# A nanobody against a bacterial YcfA-like protein

The target is a bacterial YcfA-like protein: MPNIYSSKEIILVLEKCGFKFVSQKGSHGKYKDLDENTAIVPMNKKEIPEGTLRSILKQANISLKNFKINL

The starting nanobody, numbered sequentially rather than by an antibody scheme: QVQLVETGGGLVQAGGSLRLSCAASGSTDIIISMGWFRQAPGKEREFVATIRVGGGTTYYADSVKGRFTISRDNGKNMVYLQMHSLKPEDTAIYYCAASPIYARGDPSKYDYWGQGTQVTVSS

Predicted complex (target, then binder):
Amino acid sequence: MPNIYSSKEIILVLEKCGFKFVSQKGSHGKYKDLDENTAIVPMNKKEIPEGTLRSILKQANISLKNFKINL
Amino acid sequence: QVQLVETGGGLVQAGGSLRLSCAASGSTDIIISMGWFRQAPGKEREFVATIRVGGGTTYYADSVKGRFTISRDNGKNMVYLQMHSLKPEDTAIYYCAASPIYARGDPSKYDYWGQGTQVTVSS
Repeated sequence: MPNIYSSKEIILVLEKCGFKFVSQKGSHGKYKDLDENTAIVPMNKKEIPEGTLRSILKQANISLKNFKINL
Repeated sequence: QVQLVETGGGLVQAGGSLRLSCAASGSTDIIISMGWFRQAPGKEREFVATIRVGGGTTYYADSVKGRFTISRDNGKNMVYLQMHSLKPEDTAIYYCAASPIYARGDPSKYDYWGQGTQVTVSS
């Protein structure tokens, strides 16, 4: 099956890794952790493109491997 | 998965200093938190210090604040515990631990553990 992930799944992993919701601008939510890493997430999406996922994980300093084990 | 190996334990006089090292190997890119716990004979495992891998935010048990410093080498999968002003009460086996999530002093949140290194502080 294709590995396509939702906004909800991405947010769940961000929260497990210490990120909290800060604000929303339009369709995008801003998340920050205690180290001031910031991730910008398209909100309320059932399908997030792989390139967007990789960008979010890079912003958050979370590996894809970590993301998959925390789902 | 992740393997952790502690080094640097030993015998030291009260008031002395010691530096513990923890080397992580394997799937280390999954690690979000690393920390130190300790266990004295007849006691439960107790939290000492933790550090976030990404940005280095630290958290310490009250009993070691001001005396112990946890740190990390960004270019290497190494975590250190620098211990100063050691007391006989610090005598324990010290364990390195790692977690794929944000974990502070809760040992149940740490999935990976080293075998431990003995620290003995004599009066």

All structures and effects on binding described here come from computation, and none from experiment.

## CDR1 and its neighbouring loops

The starting nanobody serves as the template, the best design so far. The first variant has threonine in place of Asp29, a CDR1 residue that lies against target Ser63 and hydrogen-bonds to it through its own backbone. It is expected to be a much weaker binder, and no reliable complex is predicted. Threonine has the same backbone groups, so the loss probably involves the side chain's charge or shape.

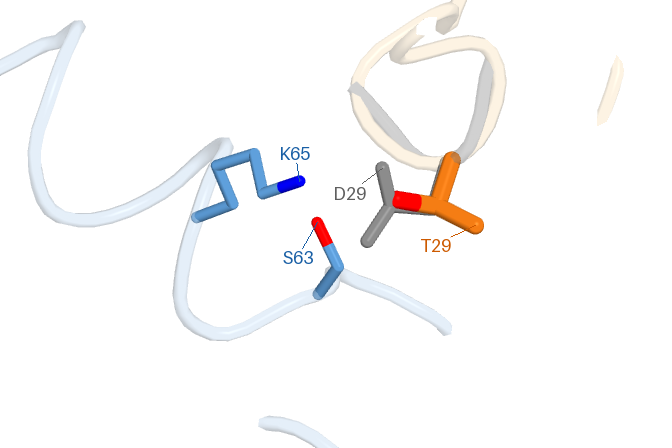
Threonine at 29, overlaid on the template's pose near Ser63 and Lys65, with the old side chain gray, the new one orange and target residues blue. In every panel, a dashed line is a polar contact in that particular model; the text follows the consensus of the predictions, so the two can differ.

Next come lysine in place of Ile32 and histidine in place of Arg52. Ile32 touches target Cys17, while Arg52, in CDR2, bonds to the Cys17 backbone and forms salt bridges with target Asp33 and Asp35. A much weaker binder is expected, with no dependable pose. Histidine is shorter than arginine and mostly uncharged, and lysine brings charge to a nonpolar contact; either could be responsible.

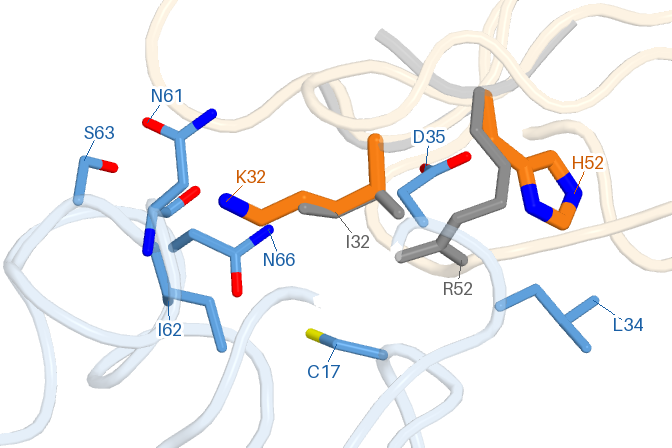
Lysine at 32 and histidine at 52, overlaid on the template's pose near target Cys17, Leu34 and Asp35.

Methionine in place of Asp29 puts a flexible, nonpolar chain at the contact with target Ser63. This variant is also expected to bind far more weakly, and its placement is uncertain. Flexibility apparently cannot substitute for the short, charged side chain.

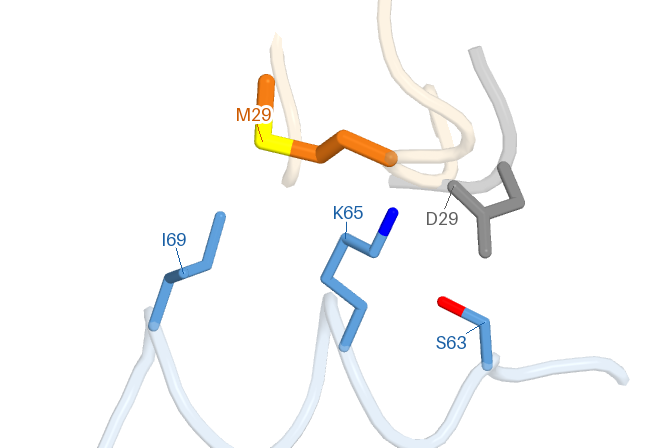
Methionine at 29, overlaid on the template's pose near target Ser63, Lys65 and Ile69.

The next variant has serine in place of Ile30, which rests on Lys65, Asn66 and Ile69 of a target helix and makes a backbone hydrogen bond to Asn66. Expected binding is much weaker, and no convincing complex emerges. Serine is probably too small and polar to cover this stretch of helix.

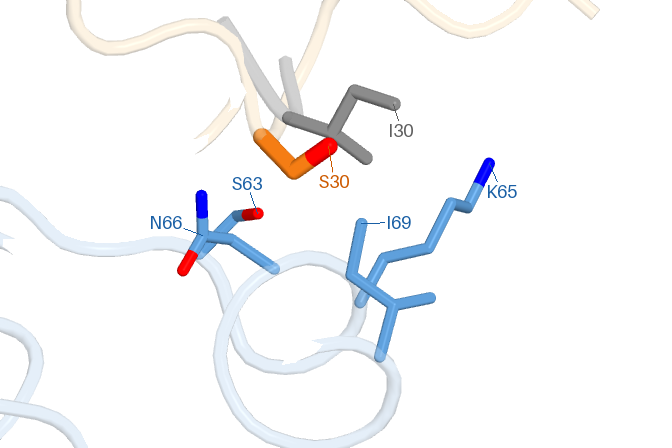
Serine at 30, overlaid on the template's pose near target Lys65, Asn66 and Ile69.

Serine in place of Ile30 now comes with tyrosine in place of Ile32 and leucine in place of Pro100. The isoleucines touch the target helix and Cys17, respectively; Pro100, in CDR3, contacts target Ile69 and bonds through its backbone to Asn66 and Asn70. The combination is expected to be a much weaker binder.

Ser30 keeps its backbone bond and Ile69 contact but no longer rests on Lys65 or Asn66, and Leu100 leaves Ile69. Tyr32 bonds to the Cys17 backbone, while Arg52 loses that partner and its Asp33 salt bridge, turning to the backbone of target Ala60 and Asn61. Asp29 shifts from Ser63 toward Lys65. Tyrosine may displace the arginine, though the replacements cannot be judged separately.

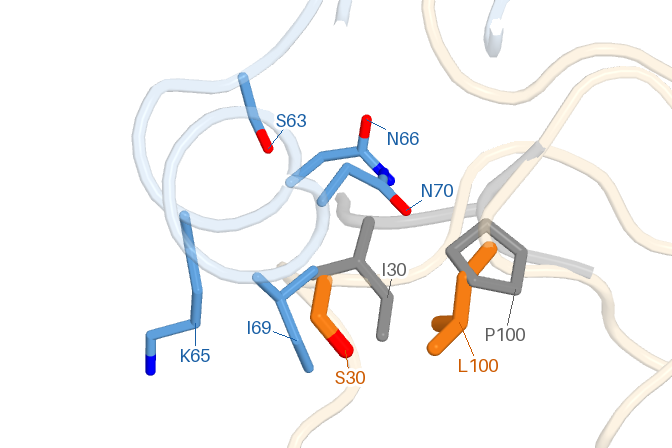
Serine at 30 and leucine at 100, with target Lys65, Asn66, Ile69 and Asn70.

Another variant carries threonine in place of Ile32 and tryptophan in place of Tyr102. Both original residues touch target Cys17; Tyr102 also contacts Gly18 and Leu34 and bonds backbone to backbone with Lys16. The result is expected to be a far weaker binder, without a settled pose. Reduced nonpolar contact at 32 or crowding at 102 could explain it.

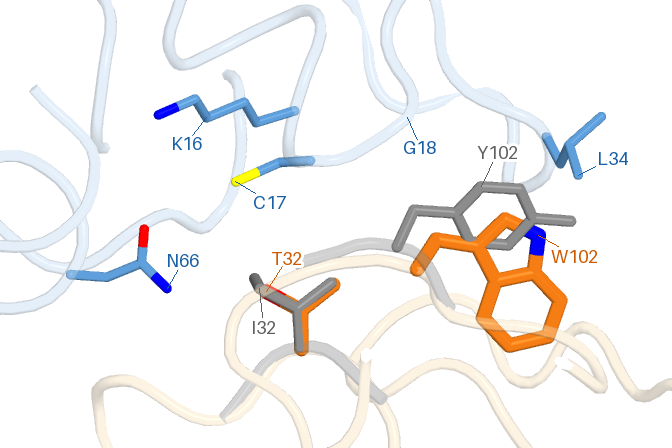
Threonine at 32 and tryptophan at 102, overlaid on the template's pose near target Lys16, Cys17, Gly18 and Leu34.

## Contacts with target Asp35 and Ser63

Arginine goes in place of Gly55, a CDR2 residue whose backbone bonds to target Asp35. This variant is expected to be a weaker binder. Arg55 lies against Asp35 and bonds to its backbone but forms no salt bridge. The glycine's bond disappears, and binder Thr57 loses contact with target Leu34, suggesting that a large side chain disturbs this turn.

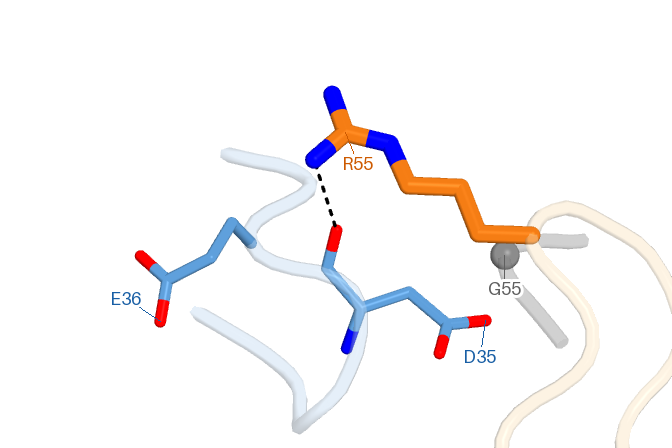
Arginine at 55, with target Asp35 and Glu36.

Isoleucine in place of Asp29 brings a branched hydrocarbon to the Ser63 contact. A much weaker binder is again expected, with no trustworthy pose. Nonpolar bulk seems poorly matched to these polar surroundings.

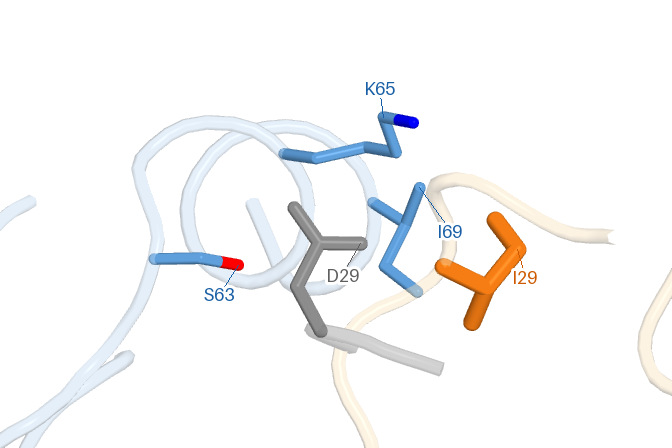
Isoleucine at 29, overlaid on the template's pose near target Ser63, Lys65 and Ile69.

Tyrosine in place of Asp29 offers the same site a ring and a hydroxyl group. It too is expected to be a much weaker binder and cannot be placed reliably. Every replacement tried here removes a negative charge, so attraction to nearby target Lys65 may matter, although the template shows no such salt bridge. Aspartate might instead help shape CDR1.

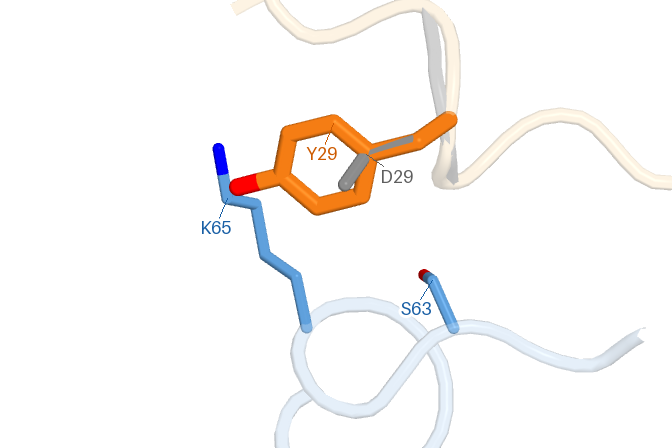
Tyrosine at 29, overlaid on the template's pose near target Ser63 and Lys65.

## CDR3 and position 31

The next variant has leucine in place of Ile31, which makes no lasting target contact, and valine in place of Pro100, which meets target Asn66, Ile69 and Asn70. It is expected to be a stronger binder and becomes the template. Val100 retains the backbone bonds to the asparagines but leaves Ile69, and Leu31 stays off the target. These contacts do not explain the gain; either replacement might help the loops adopt a suitable shape.

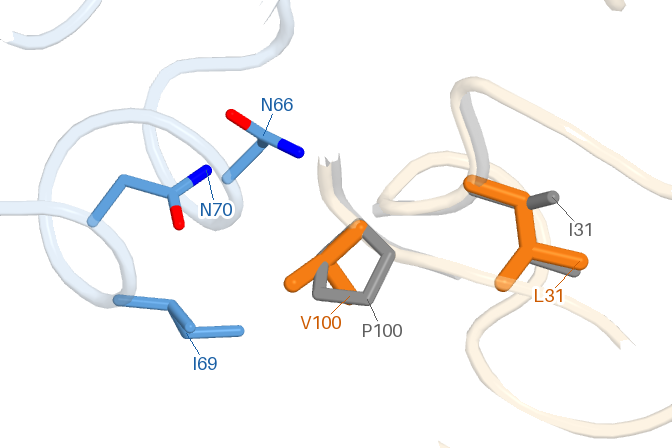
Leucine at 31 and valine at 100, with target Asn66, Ile69 and Asn70.

Threonine then goes in place of Arg104, a CDR3 residue that only grazes target Leu34. A stronger binder is expected, and Thr104 joins the template. It makes no persistent target contact, so any benefit is probably indirect, perhaps from removing a long, charged side chain at the edge of the interface.

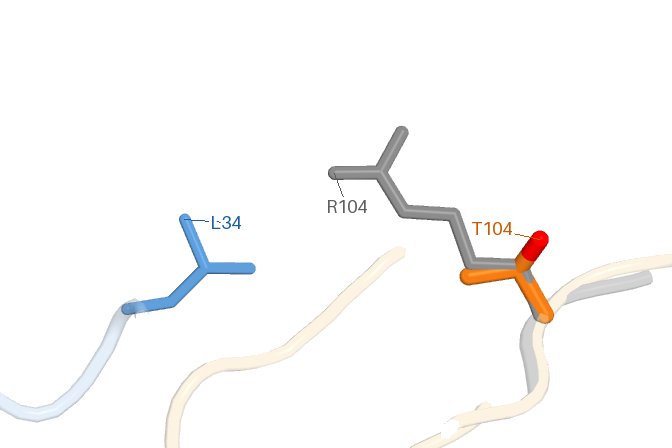
Threonine at 104, with target Leu34.

## CDR2 and CDR3 together

Glutamate in place of Arg52 is paired with phenylalanine in place of Gly56. Arg52 holds the salt bridges to target Asp33 and Asp35, whereas Gly56 only brushes Asp35. This variant is expected to be a much weaker binder, and no credible pose is found. Glutamate would face like charges, a plausible cause, but the bulky ring could also contribute.

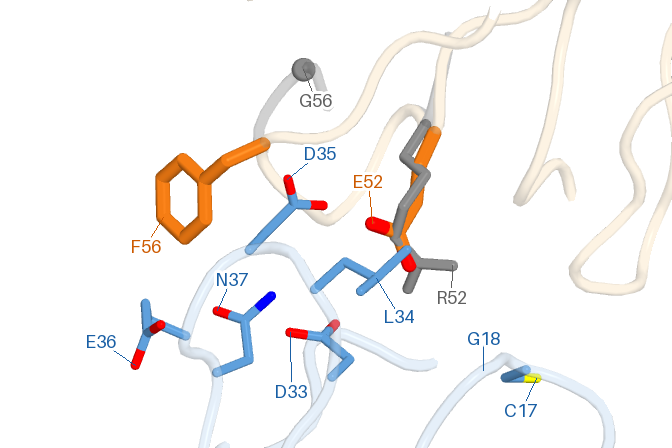
Glutamate at 52 and phenylalanine at 56, overlaid on the template's pose near target Cys17, Asp33, Leu34 and Asp35.

The following variant has isoleucine in place of Gly54, alanine in place of Gly56 and glutamine in place of Tyr102. Both glycines lightly touch target Asp35, Gly54 also grazes Asn61, and Tyr102 meets Lys16, Cys17, Gly18 and Leu34. It is expected to be a stronger binder, and all three replacements enter the template.

Ile54 rests on Asn61 and makes backbone bonds to target Asn37 and Asn61. The backbone bond to Asp35 passes from Gly55 to Ala56, and Arg52 lies less closely against Leu34 and Asp35 while keeping its salt bridges. Gln102 preserves the tyrosine's contacts except with Leu34. A better-seated CDR2 is a reasonable explanation, but no single replacement can be credited.

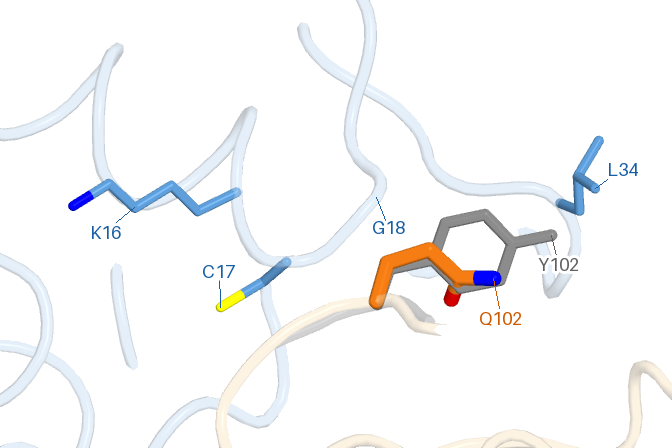
Glutamine at 102, with target Lys16, Cys17, Gly18 and Leu34.

Next are arginine in place of Gly55, serine in place of Thr57 and tyrosine in place of Gln102. Gly55 now just skims target Asp35, Thr57 touches Leu34 and bonds to Asp35 through backbone and side chain, and Gln102 sits at Lys16, Cys17 and Gly18. The expectation is a much weaker binder.

Tyr102 regains Leu34, and Arg55 contacts Asp35 and bonds to Asn37. However, Ser57 keeps only the side-chain bond, and the backbone bonds of Ile54 and Ala56 vanish. As before, arginine at 55 may unsettle the turn, though it does not act alone here.

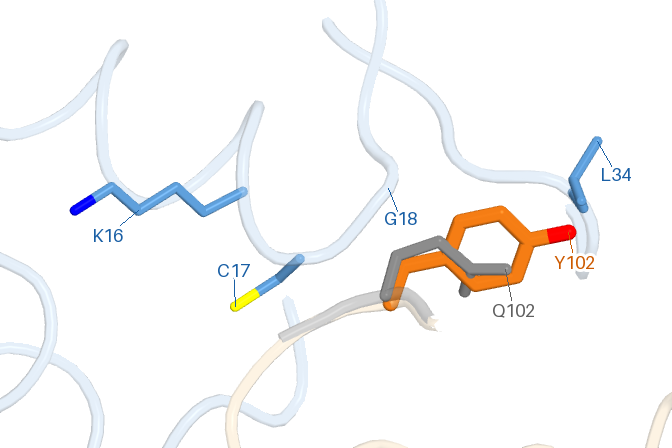
Tyrosine at 102, with target Lys16, Cys17, Gly18 and Leu34.

Leucine in place of Gly55, glycine in place of Ala56 and tryptophan in place of Thr57 together alter the stretch that runs along target Asp35 and Leu34. This variant is expected to bind much more weakly, and its pose remains unresolved. The larger side chains may not fit, and tryptophan lacks the hydroxyl that bonds to Asp35.

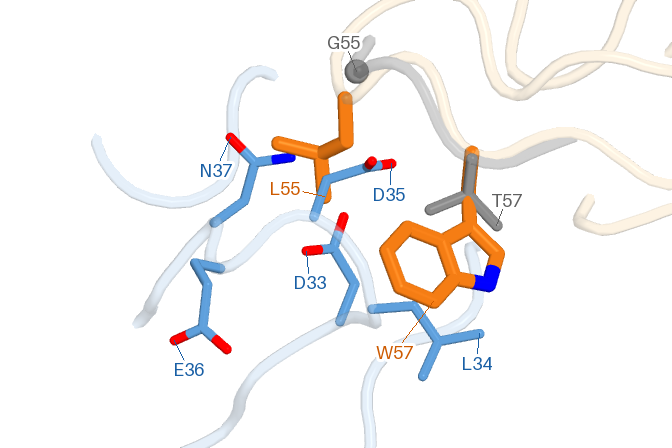
Leucine at 55 and tryptophan at 57, overlaid on the template's pose near target Asp33, Leu34, Asp35 and Asn37.

A further variant has phenylalanine in place of Gly55 and histidine in place of Ala56, both beside target Asp35, and serine in place of Val100, whose backbone bonds to Asn66 and Asn70. It is expected to be a far weaker binder. Phe55 contacts Asp35, Asn37 and Asn61, and Ser100 adds a side-chain bond to Asn70, but His56 loses hold of the target. Asp29, Ile32 and Arg52 also lose close contact with target Ser63, Asn66 and Asp33, respectively. Bulk in CDR2 may shift the whole nanobody.

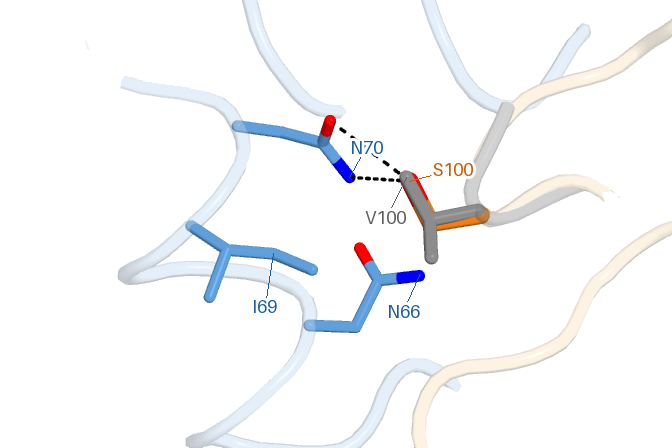
Serine at 100, with target Asn66, Ile69 and Asn70.

Asparagine goes in place of Ile101, a CDR3 residue resting against target Lys16. A much weaker binder is expected. Asn101 still touches Lys16 and gains a hydrogen bond to target Asn70, so the contacts alone do not account for the drop. Isoleucine may better suit the hydrocarbon portion of lysine, while an amide pays a price for leaving water.

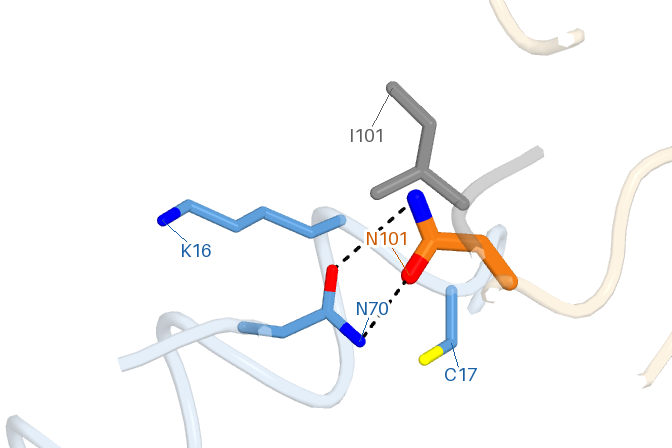
Asparagine at 101, with target Lys16, Cys17 and Asn70.

## The assembled interface

The best design carries Leu31, Ile54, Ala56, Val100, Gln102 and Thr104. It has a confidently predicted interface and is expected to be a much stronger binder than the starting nanobody.

Its sequence is: QVQLVETGGGLVQAGGSLRLSCAASGSTDILISMGWFRQAPGKEREFVATIRVIGATTYYADSVKGRFTISRDNGKNMVYLQMHSLKPEDTAIYYCAASVIQATGDPSKYDYWGQGTQVTVSS

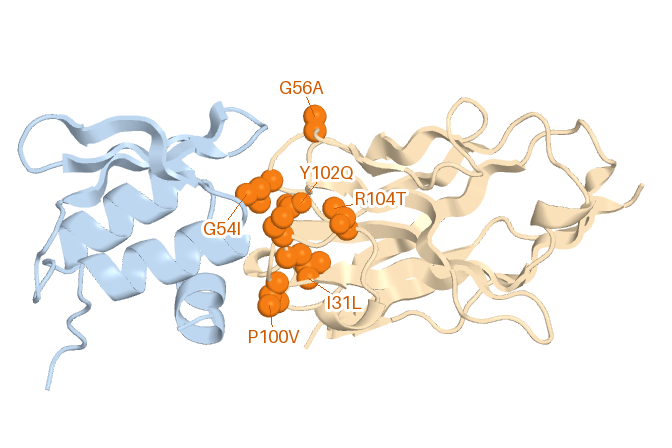
The final complex, with the target pale blue, the binder pale orange and side chains that differ from the start shown as orange spheres.

In CDR1, the predictions favor aspartate at 29 beside target Ser63, and isoleucine at 30 against the helix bearing Lys65, Asn66 and Ile69. Ile32 covers target Cys17, although its alternatives appear only in combinations.

In CDR2, they favor arginine at 52, facing target Asp33 and Asp35, and a turn whose backbone can reach Asp35, Asn37 and Asn61. Isoleucine at 54, glycine at 55, alanine at 56 and threonine at 57 provide this as a set.

In CDR3, the favored design bonds through its backbone to target Asn66 and Asn70 from Val100, and to Lys16 from Gln102. Position 101 prefers nonpolar isoleucine to asparagine, and 104 prefers threonine to arginine.

The predictions argue against removing the charge at 29 or 52, adding bulk at 55, and making 30 or 101 polar. Against this target, a new side-chain hydrogen bond appears to be a poor trade for existing nonpolar contact or backbone bonds.